Scientist: The target is the bacterial molybdopterin synthase sulfur carrier subunit: MKTIKIRYFAMLREETGKDWEDLKTNASNLVELFDELKGLYHFSLPREALRAAVNNSFCDWQEQLVDGSEVVLVPPVAGG

The starting antibody Fv, with heavy (HC) and light (LC) chains each numbered sequentially, is: VH: EVQLQQSGAELVKAGASVKLSCPASGLTSTDDFIHWVKQRPEQGLEWIGRILLGSGDTKFDPKFQGKATITADTSSNTAYLQLSSLTSEDTAVYYCAREVRSTGLYWGQGTTLTVSS VL: DIQMTQSSSSFSVSLGDRVTITCKATEDLYNEVAWYQQKPGSAPRLLISGASTLQTGVPSRFSGSGSGKDYTLSITSLQTEDVATYYCQQYLLILWTFGGGTKLEIK

Modelled complex:
Amino acid sequence: MKTIKIRYFAMLREETGKDWEDLKTNASNLVELFDELKGLYHFSLPREALRAAVNNSFCDWQEQLVDGSEVVLVPPVAGG
Amino acid sequence: EVQLQQSGAELVKAGASVKLSCPASGLTSTDDFIHWVKQRPEQGLEWIGRILLGSGDTKFDPKFQGKATITADTSSNTAYLQLSSLTSEDTAVYYCAREVRSTGLYWGQGTTLTVSS
Amino acid sequence: DIQMTQSSSSFSVSLGDRVTITCKATEDLYNEVAWYQQKPGSAPRLLISGASTLQTGVPSRFSGSGSGKDYTLSITSLQTEDVATYYCQQYLLILWTFGGGTKLEIK
């Protein structure tokens, strides 16, 4: 069990009702984290439509998560 | 309502240390970030770092590693910036900014630090 | 780290001018960009967030636009009170970074 900090922007902010949160999770990478979040918040966009960063660096979805990781999820700005 | 009332101007000798305060009145939340920003005379804005008030977790711009320490007192909702081994390059105005979940970003008025030889 | 570049450090302007200030980032910012106005002796004033969202109390002659790595602040009829230095800022990632500033000067 690890605690990660997640920041939400744009549509994701609207869908979660949050700017950021601390989440306790067993997710080992960003794919698992996204699947958990999509189940929790019912995000309208698939993972392939988003970008993710961990600890101030954009990365691929296989990026491993450790306790204290800071994650940013960024949806496209189309139509915005 | 979020208010940041920074400590008053400081005049400090080179080689010394100083601790600047950023109390946030009217809040009980510990989920906020406090950011510190430096501005030398007639220069731009430089982000120093930030702290999450509840946990004390900090992040810094690499150029301020070893120069700046950021701490917080959750009982008073106050963040502090300590600067060590002061030189004339540290003469600047230091701003704090509070990033509040759900309500946005609020800036303090700035604290002027003058480092004398 | 994301670097923010304002290519002009100053503009000479006249009252009534349309002024355009640009900011370029080293990464796509997804509109997580703020613009600040700063007058001597004062803290920065937030004008625009989210690249284009005008803050309460900011005159409508200010506007923001842009996408990707390129963002613009515009003033459509310069007033004397608009003479100041303007900064862009990214707040997408953990480490905030600011542009170098663009100072408007009356000629």

Colleague: All structures and outcomes here are computed predictions, and real binding may differ.

Scientist: What does HC Arg101→Leu / LC Asn31→Trp do?

Colleague: It gives a predicted loss. In CDR-H3, Arg101 lies against target Asp19 and Trp20 and hydrogen-bonds to the Trp20 backbone, which leucine's side chain cannot do. Asn31, in CDR-L1, only grazes target Val77. The mutant has no reliable pose, so the cause is uncertain.

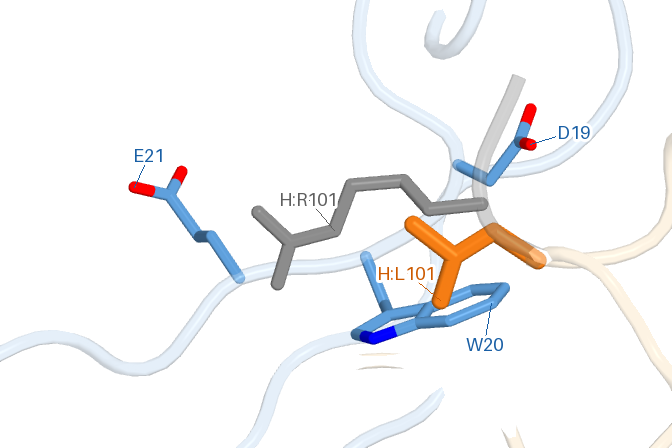
HC Arg101→Leu near target Asp19 and Trp20, with the old side chain gray, the new orange and target residues blue. Throughout, dashed lines are the polar contacts of just the one model drawn; the discussion ignores those that don't recur across predictions.

Scientist: And HC Leu52→Asp / Arg101→Ser?

Colleague: A predicted gain, making this the current lead. In CDR-H2, Leu52 hardly reaches target Lys5, whereas aspartate forms a salt bridge with it, despite the like charge of target Asp22 nearby. Ser101 gives up most of arginine's contact, so the bridge is the likelier benefit.

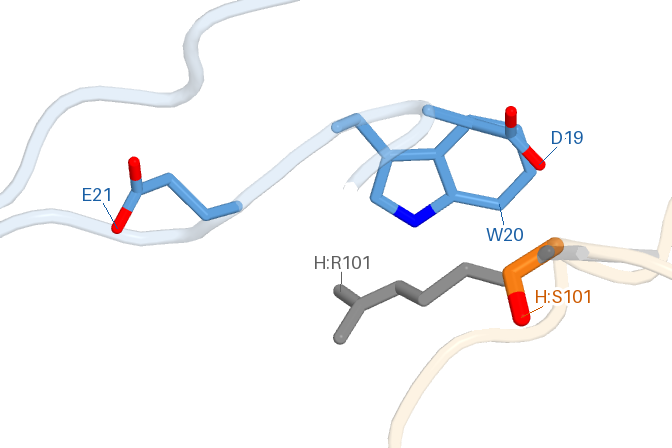
HC Arg101→Ser beside target Asp19 and Trp20.

Scientist: What about HC Phe33→Tyr / HC Ser101→Arg / LC Ile94→Thr?

Colleague: The predicted loss is large, with no dependable pose. Phe33, in CDR-H1, rests on target Lys5 and Trp20, and Ile94, in CDR-L3, on target Asn55, Asn56 and Glu70. Both become more polar, which may spoil that packing, though restoring Arg101 could also contribute.

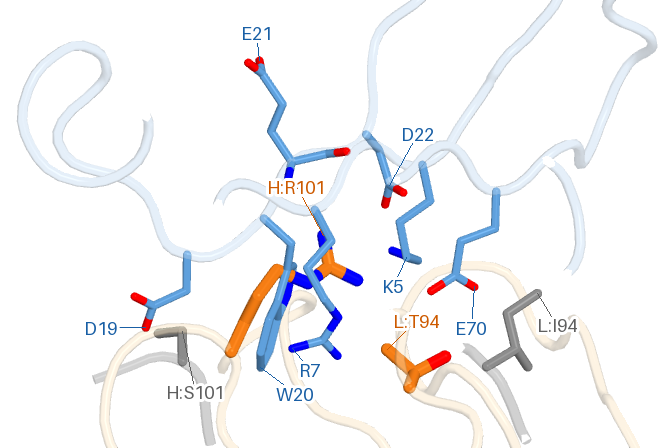
HC Ser101→Arg and LC Ile94→Thr with target Asp19, Trp20 and Glu70.

Scientist: How does HC Val100→Thr / LC Leu95→Asn fare?

Colleague: It brings a large predicted loss and an unresolved pose. Val100 only brushes target Trp20, while Leu95 lies against target Asn56 and hydrogen-bonds to it through its backbone. Losing either hydrophobic side chain might unsettle its CDR3 loop.

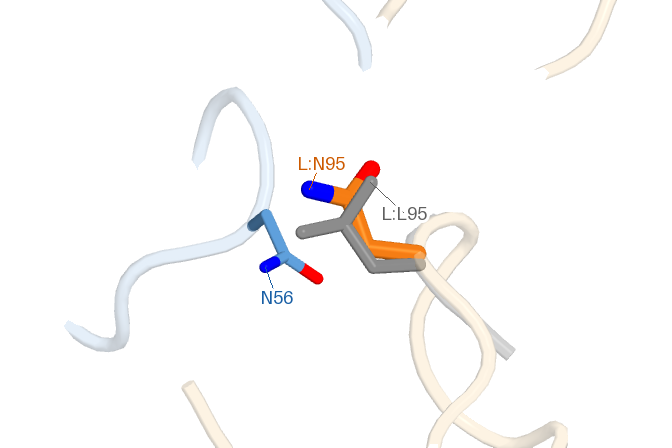
LC Leu95→Asn beside target Asn56.

Scientist: Next is HC Phe33→Tyr / Asp52→Leu.

Colleague: That is a large predicted loss, without a trustworthy pose. Leucine cannot bridge to target Lys5. Yet the starting design holds a pose with Leu52, so tyrosine's added hydroxyl is also suspect.

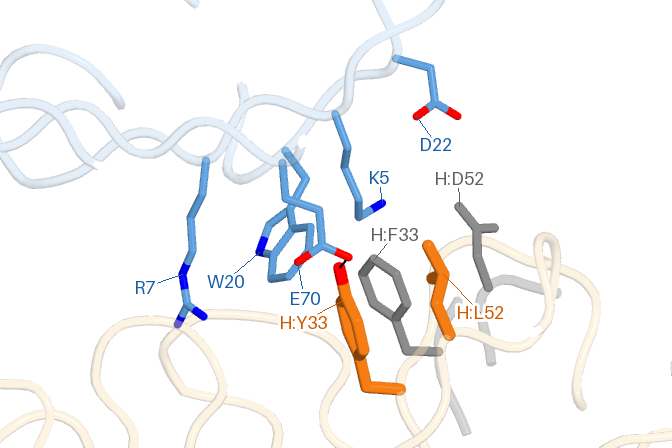
HC Phe33→Tyr / Asp52→Leu near target Lys5, Trp20 and Asp22.

Scientist: And HC Ser102→Glu / LC Val33→Leu?

Colleague: This predicted gain becomes the current lead. Ser102 scarcely touches target Asp19, while Glu102 hydrogen-bonds to it through the backbone, although their charges match. Neither residue at LC 33 keeps target contact, but LC Leu92 now reaches target Val74. Leu33 may help indirectly by shifting nearby loops.

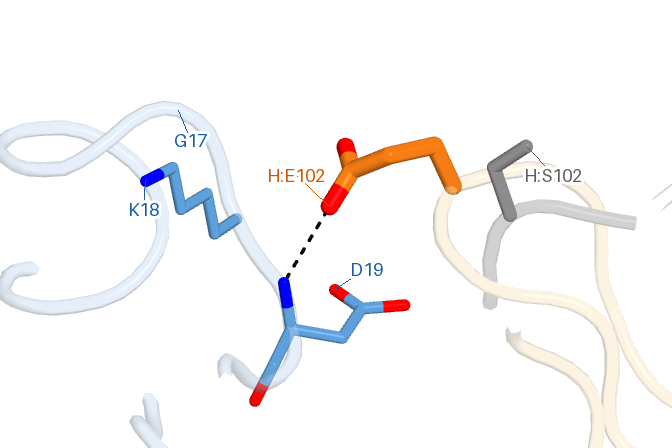
HC Ser102→Glu near target Lys18 and Asp19.

Scientist: What happens with HC Asp32→Gly / LC Leu93→Arg?

Colleague: The model gives a large predicted loss and no firm pose. Asp32 has only a glancing contact with target Trp20, but Leu93 sits against target Asn56 and Phe58. A long, charged arginine may fit poorly there, or glycine may loosen CDR-H1.

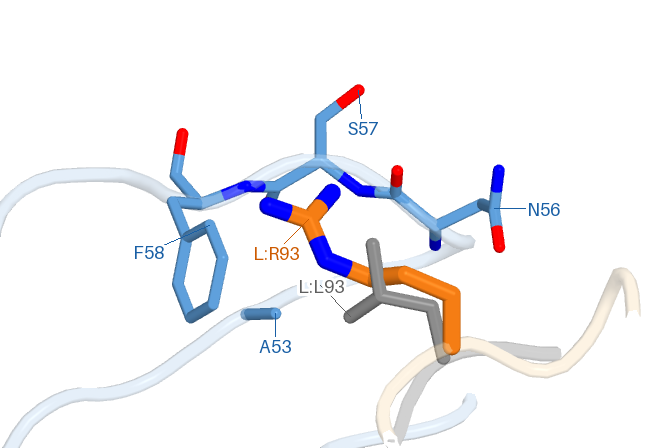
LC Leu93→Arg near target Asn56 and Phe58.

Scientist: Take HC Leu53→Pro / HC Glu102→Ser / LC Asn31→Tyr.

Colleague: A loss is predicted. Position 53 stays clear of the target, and Ser102 keeps the backbone bond to target Asp19. Tyr31 trades asparagine's packing on target Val77 for a faint touch on target Ala78. LC Tyr30 also loses packing with target Arg51 and Phe58, and LC Tyr91 with target Phe9, suggesting a disturbed light-chain fit.

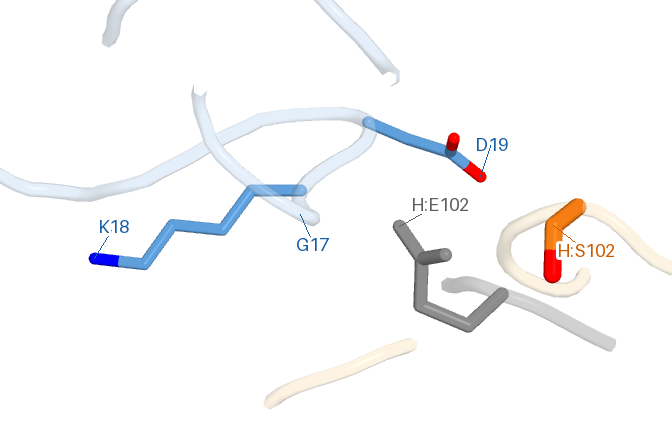
HC Glu102→Ser near target Lys18 and Asp19.

Scientist: What of LC Tyr91→Lys / Leu92→Phe?

Colleague: It shows a large predicted loss. Phe92 keeps leucine's contacts with target Phe9, Phe58 and Val74, but Lys91 nearly loses tyrosine's contact with Phe9. Replacing a ring with a charge beside this hydrophobic patch is the likelier problem.

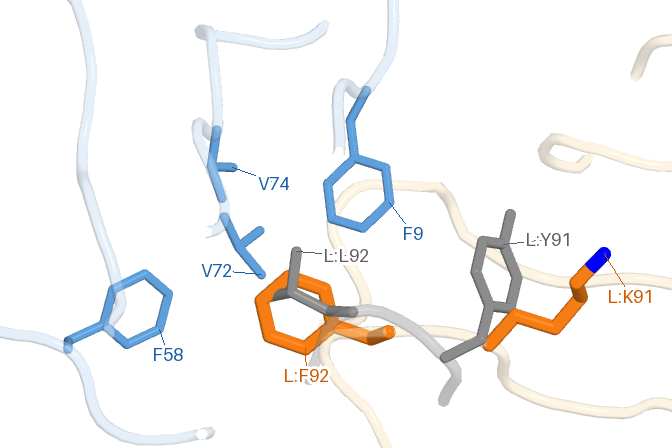
LC Tyr91→Lys / Leu92→Phe against target Phe9, Phe58 and Val74.

Scientist: And HC Phe33→Tyr / HC Asp52→Asn / LC Leu92→His?

Colleague: Together they give a large predicted loss, with no credible pose. Asn52 lacks the charge that pairs with target Lys5, His92 is more polar than the leucine facing target Phe9 and Phe58, and Tyr33 recurs. Their effects cannot be separated.

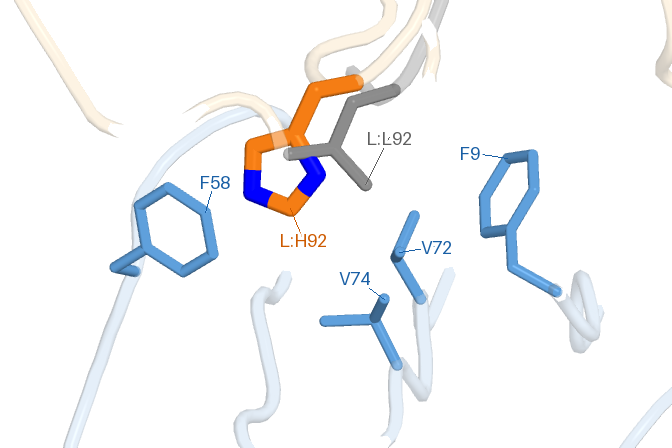
LC Leu92→His near target Phe9, Phe58 and Val74.

Scientist: How about HC Arg50→Phe / Glu102→Tyr?

Colleague: The predicted loss is large, and the pose is uncertain. Arg50, in CDR-H2, sits near target Arg7 but forms a salt bridge with target Glu70, which phenylalanine cannot replace. Tyr102 also adds bulk where glutamate meets target Asp19.

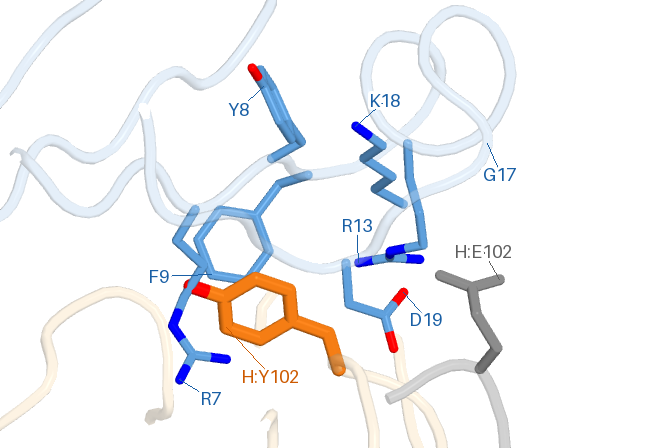
HC Glu102→Tyr near target Arg7, Arg13 and Asp19.

Scientist: What does HC Phe33→Trp / Asp52→Asn give?

Colleague: Another large predicted loss, with no settled pose. Both original residues contact target Lys5, so a bigger ring might crowd the site just as the salt bridge is removed.

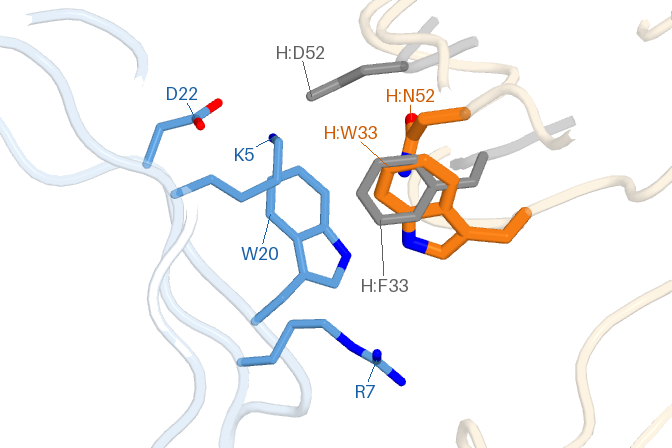
HC Phe33→Trp / Asp52→Asn near target Lys5, Trp20 and Asp22.

Scientist: Consider HC Ser101→Thr / HC Glu102→Asp / LC Ile94→Val.

Colleague: These conservative mutations yield a predicted loss. Thr101 lies against target Trp20 as serine now does, and Asp102 keeps the backbone bond to target Asp19. Val94 retains target Asn56 and Glu70 but no longer reaches target Asn55, so isoleucine's extra carbon may matter.

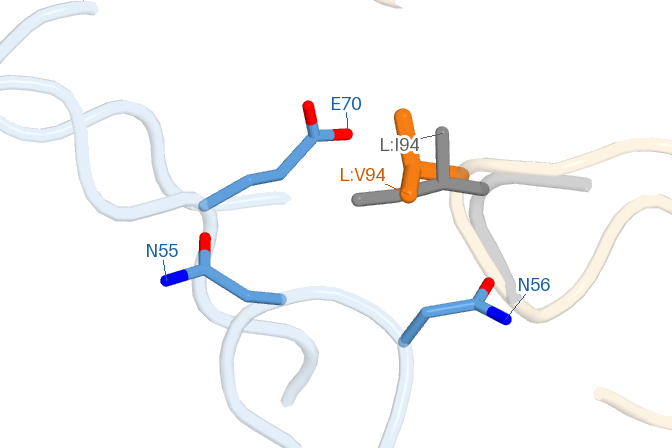
LC Ile94→Val beside target Asn55, Asn56 and Glu70.

Scientist: And HC Glu102→Ser / LC Tyr30→Phe?

Colleague: The prediction is essentially unchanged, so the current lead stays. Ser102 preserves the backbone bond to target Asp19. Phe30 loses the hydrogen bond to target Arg51, but keeps packing there and on target Phe58 and Val74, and adds target Val77. The ring seems more important than its hydroxyl.

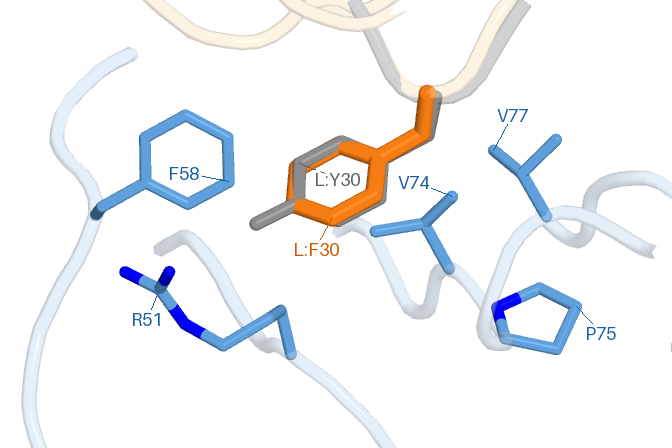
LC Tyr30→Phe among target Arg51, Phe58, Val74 and Val77.

Scientist: What about HC Asp52→Tyr / LC Leu93→Thr?

Colleague: A large loss is predicted, and no convincing pose emerges. Tyrosine removes the charge facing target Lys5, while threonine offers less nonpolar surface to target Phe58. Either could be responsible.

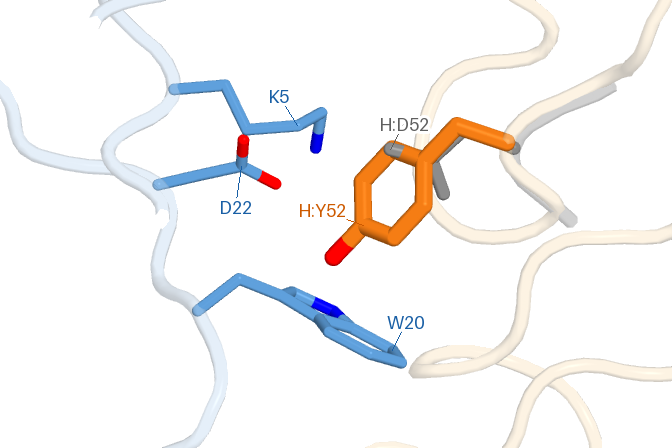
HC Asp52→Tyr near target Lys5, Trp20 and Asp22.

Scientist: How does HC Ser55→Asp / Glu102→Ser / Gly104→Leu do?

Colleague: It gives a predicted gain and becomes the current lead. Ser55 has no lasting target contact, but Asp55 adds a second CDR-H2 salt bridge to target Lys5, again near target Asp22. Ser102 leaves target Asp19 and hydrogen-bonds to target Arg7 and Arg13. Position 104 stays off the target, but earlier returns to Ser102 lack these bonds, so Leu104 may reshape CDR-H3. No mutation is tested alone.

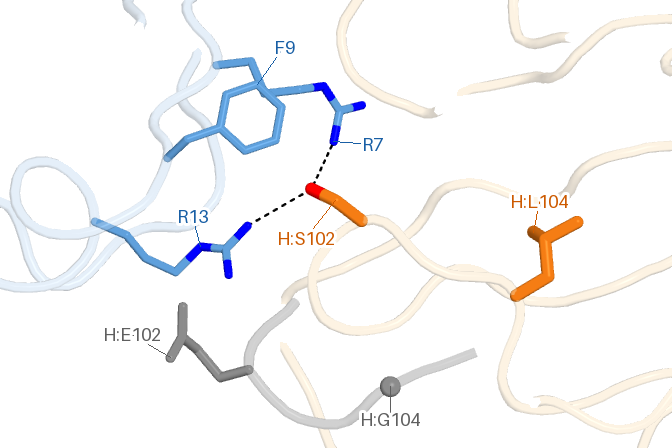
HC Glu102→Ser / Gly104→Leu near target Arg7, Phe9 and Arg13.

Scientist: And HC Ser102→Glu / LC Leu92→Asn / LC Leu95→Asn?

Colleague: The result is a large predicted loss, without a reliable pose. Glutamate replaces the serine bonded to target Arg7 and Arg13, and polar amides replace leucines lying against target Phe9, Phe58, Val74 and Asn56. Glu102 is tolerated in an earlier lead, which points toward the leucines.

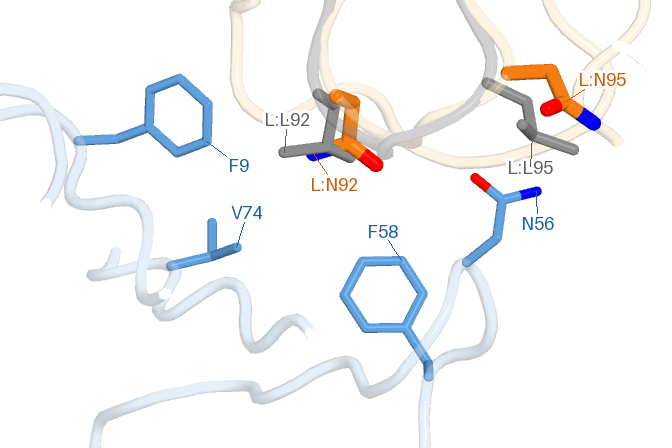
LC Leu92→Asn / Leu95→Asn near target Phe9, Asn56, Phe58 and Val74.

Scientist: Which design is best overall?

Colleague: The one carrying HC Leu52→Asp / Ser55→Asp / Arg101→Ser / Gly104→Leu and LC Val33→Leu, with HC 102 back at serine. It is a large predicted gain over the start, with moderate confidence in the interface.

Its sequence is: VH: EVQLQQSGAELVKAGASVKLSCPASGLTSTDDFIHWVKQRPEQGLEWIGRIDLGDGDTKFDPKFQGKATITADTSSNTAYLQLSSLTSEDTAVYYCAREVSSTLLYWGQGTTLTVSS VL: DIQMTQSSSSFSVSLGDRVTITCKATEDLYNELAWYQQKPGSAPRLLISGASTLQTGVPSRFSGSGSGKDYTLSITSLQTEDVATYYCQQYLLILWTFGGGTKLEIK

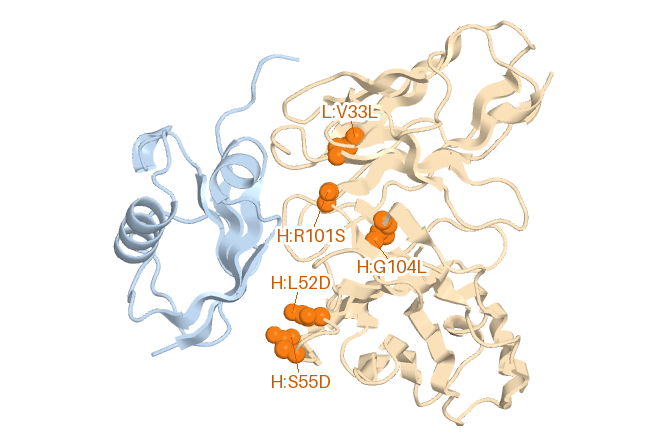
The final complex, with the target pale blue, the binder pale orange and side chains that differ from the start as orange spheres.

Scientist: So what does this target want from a binder?

Colleague: The predictions favor complementary charges on the heavy chain: aspartates at HC 52 and 55 for target Lys5, HC Arg50 for target Glu70, and HC Glu99 for target Arg7. They also favor HC Phe33 against target Lys5 and Trp20, with small serines at HC 101 and 102, the latter bonding to target Arg7 and Arg13.

On the light chain they favor close packing: aromatic rings at LC 30 and 91 and leucines at LC 92 and 93 over target Phe9, Phe58 and Val74, with LC Ile94 and Leu95 against target Asn56.

Since mutations come in groups, the cautions are inferences. The predictions argue against enlarging HC Phe33 or LC Asn31, removing the charge at HC 50 or 52, and putting polar or charged side chains in place of LC 91 to 95.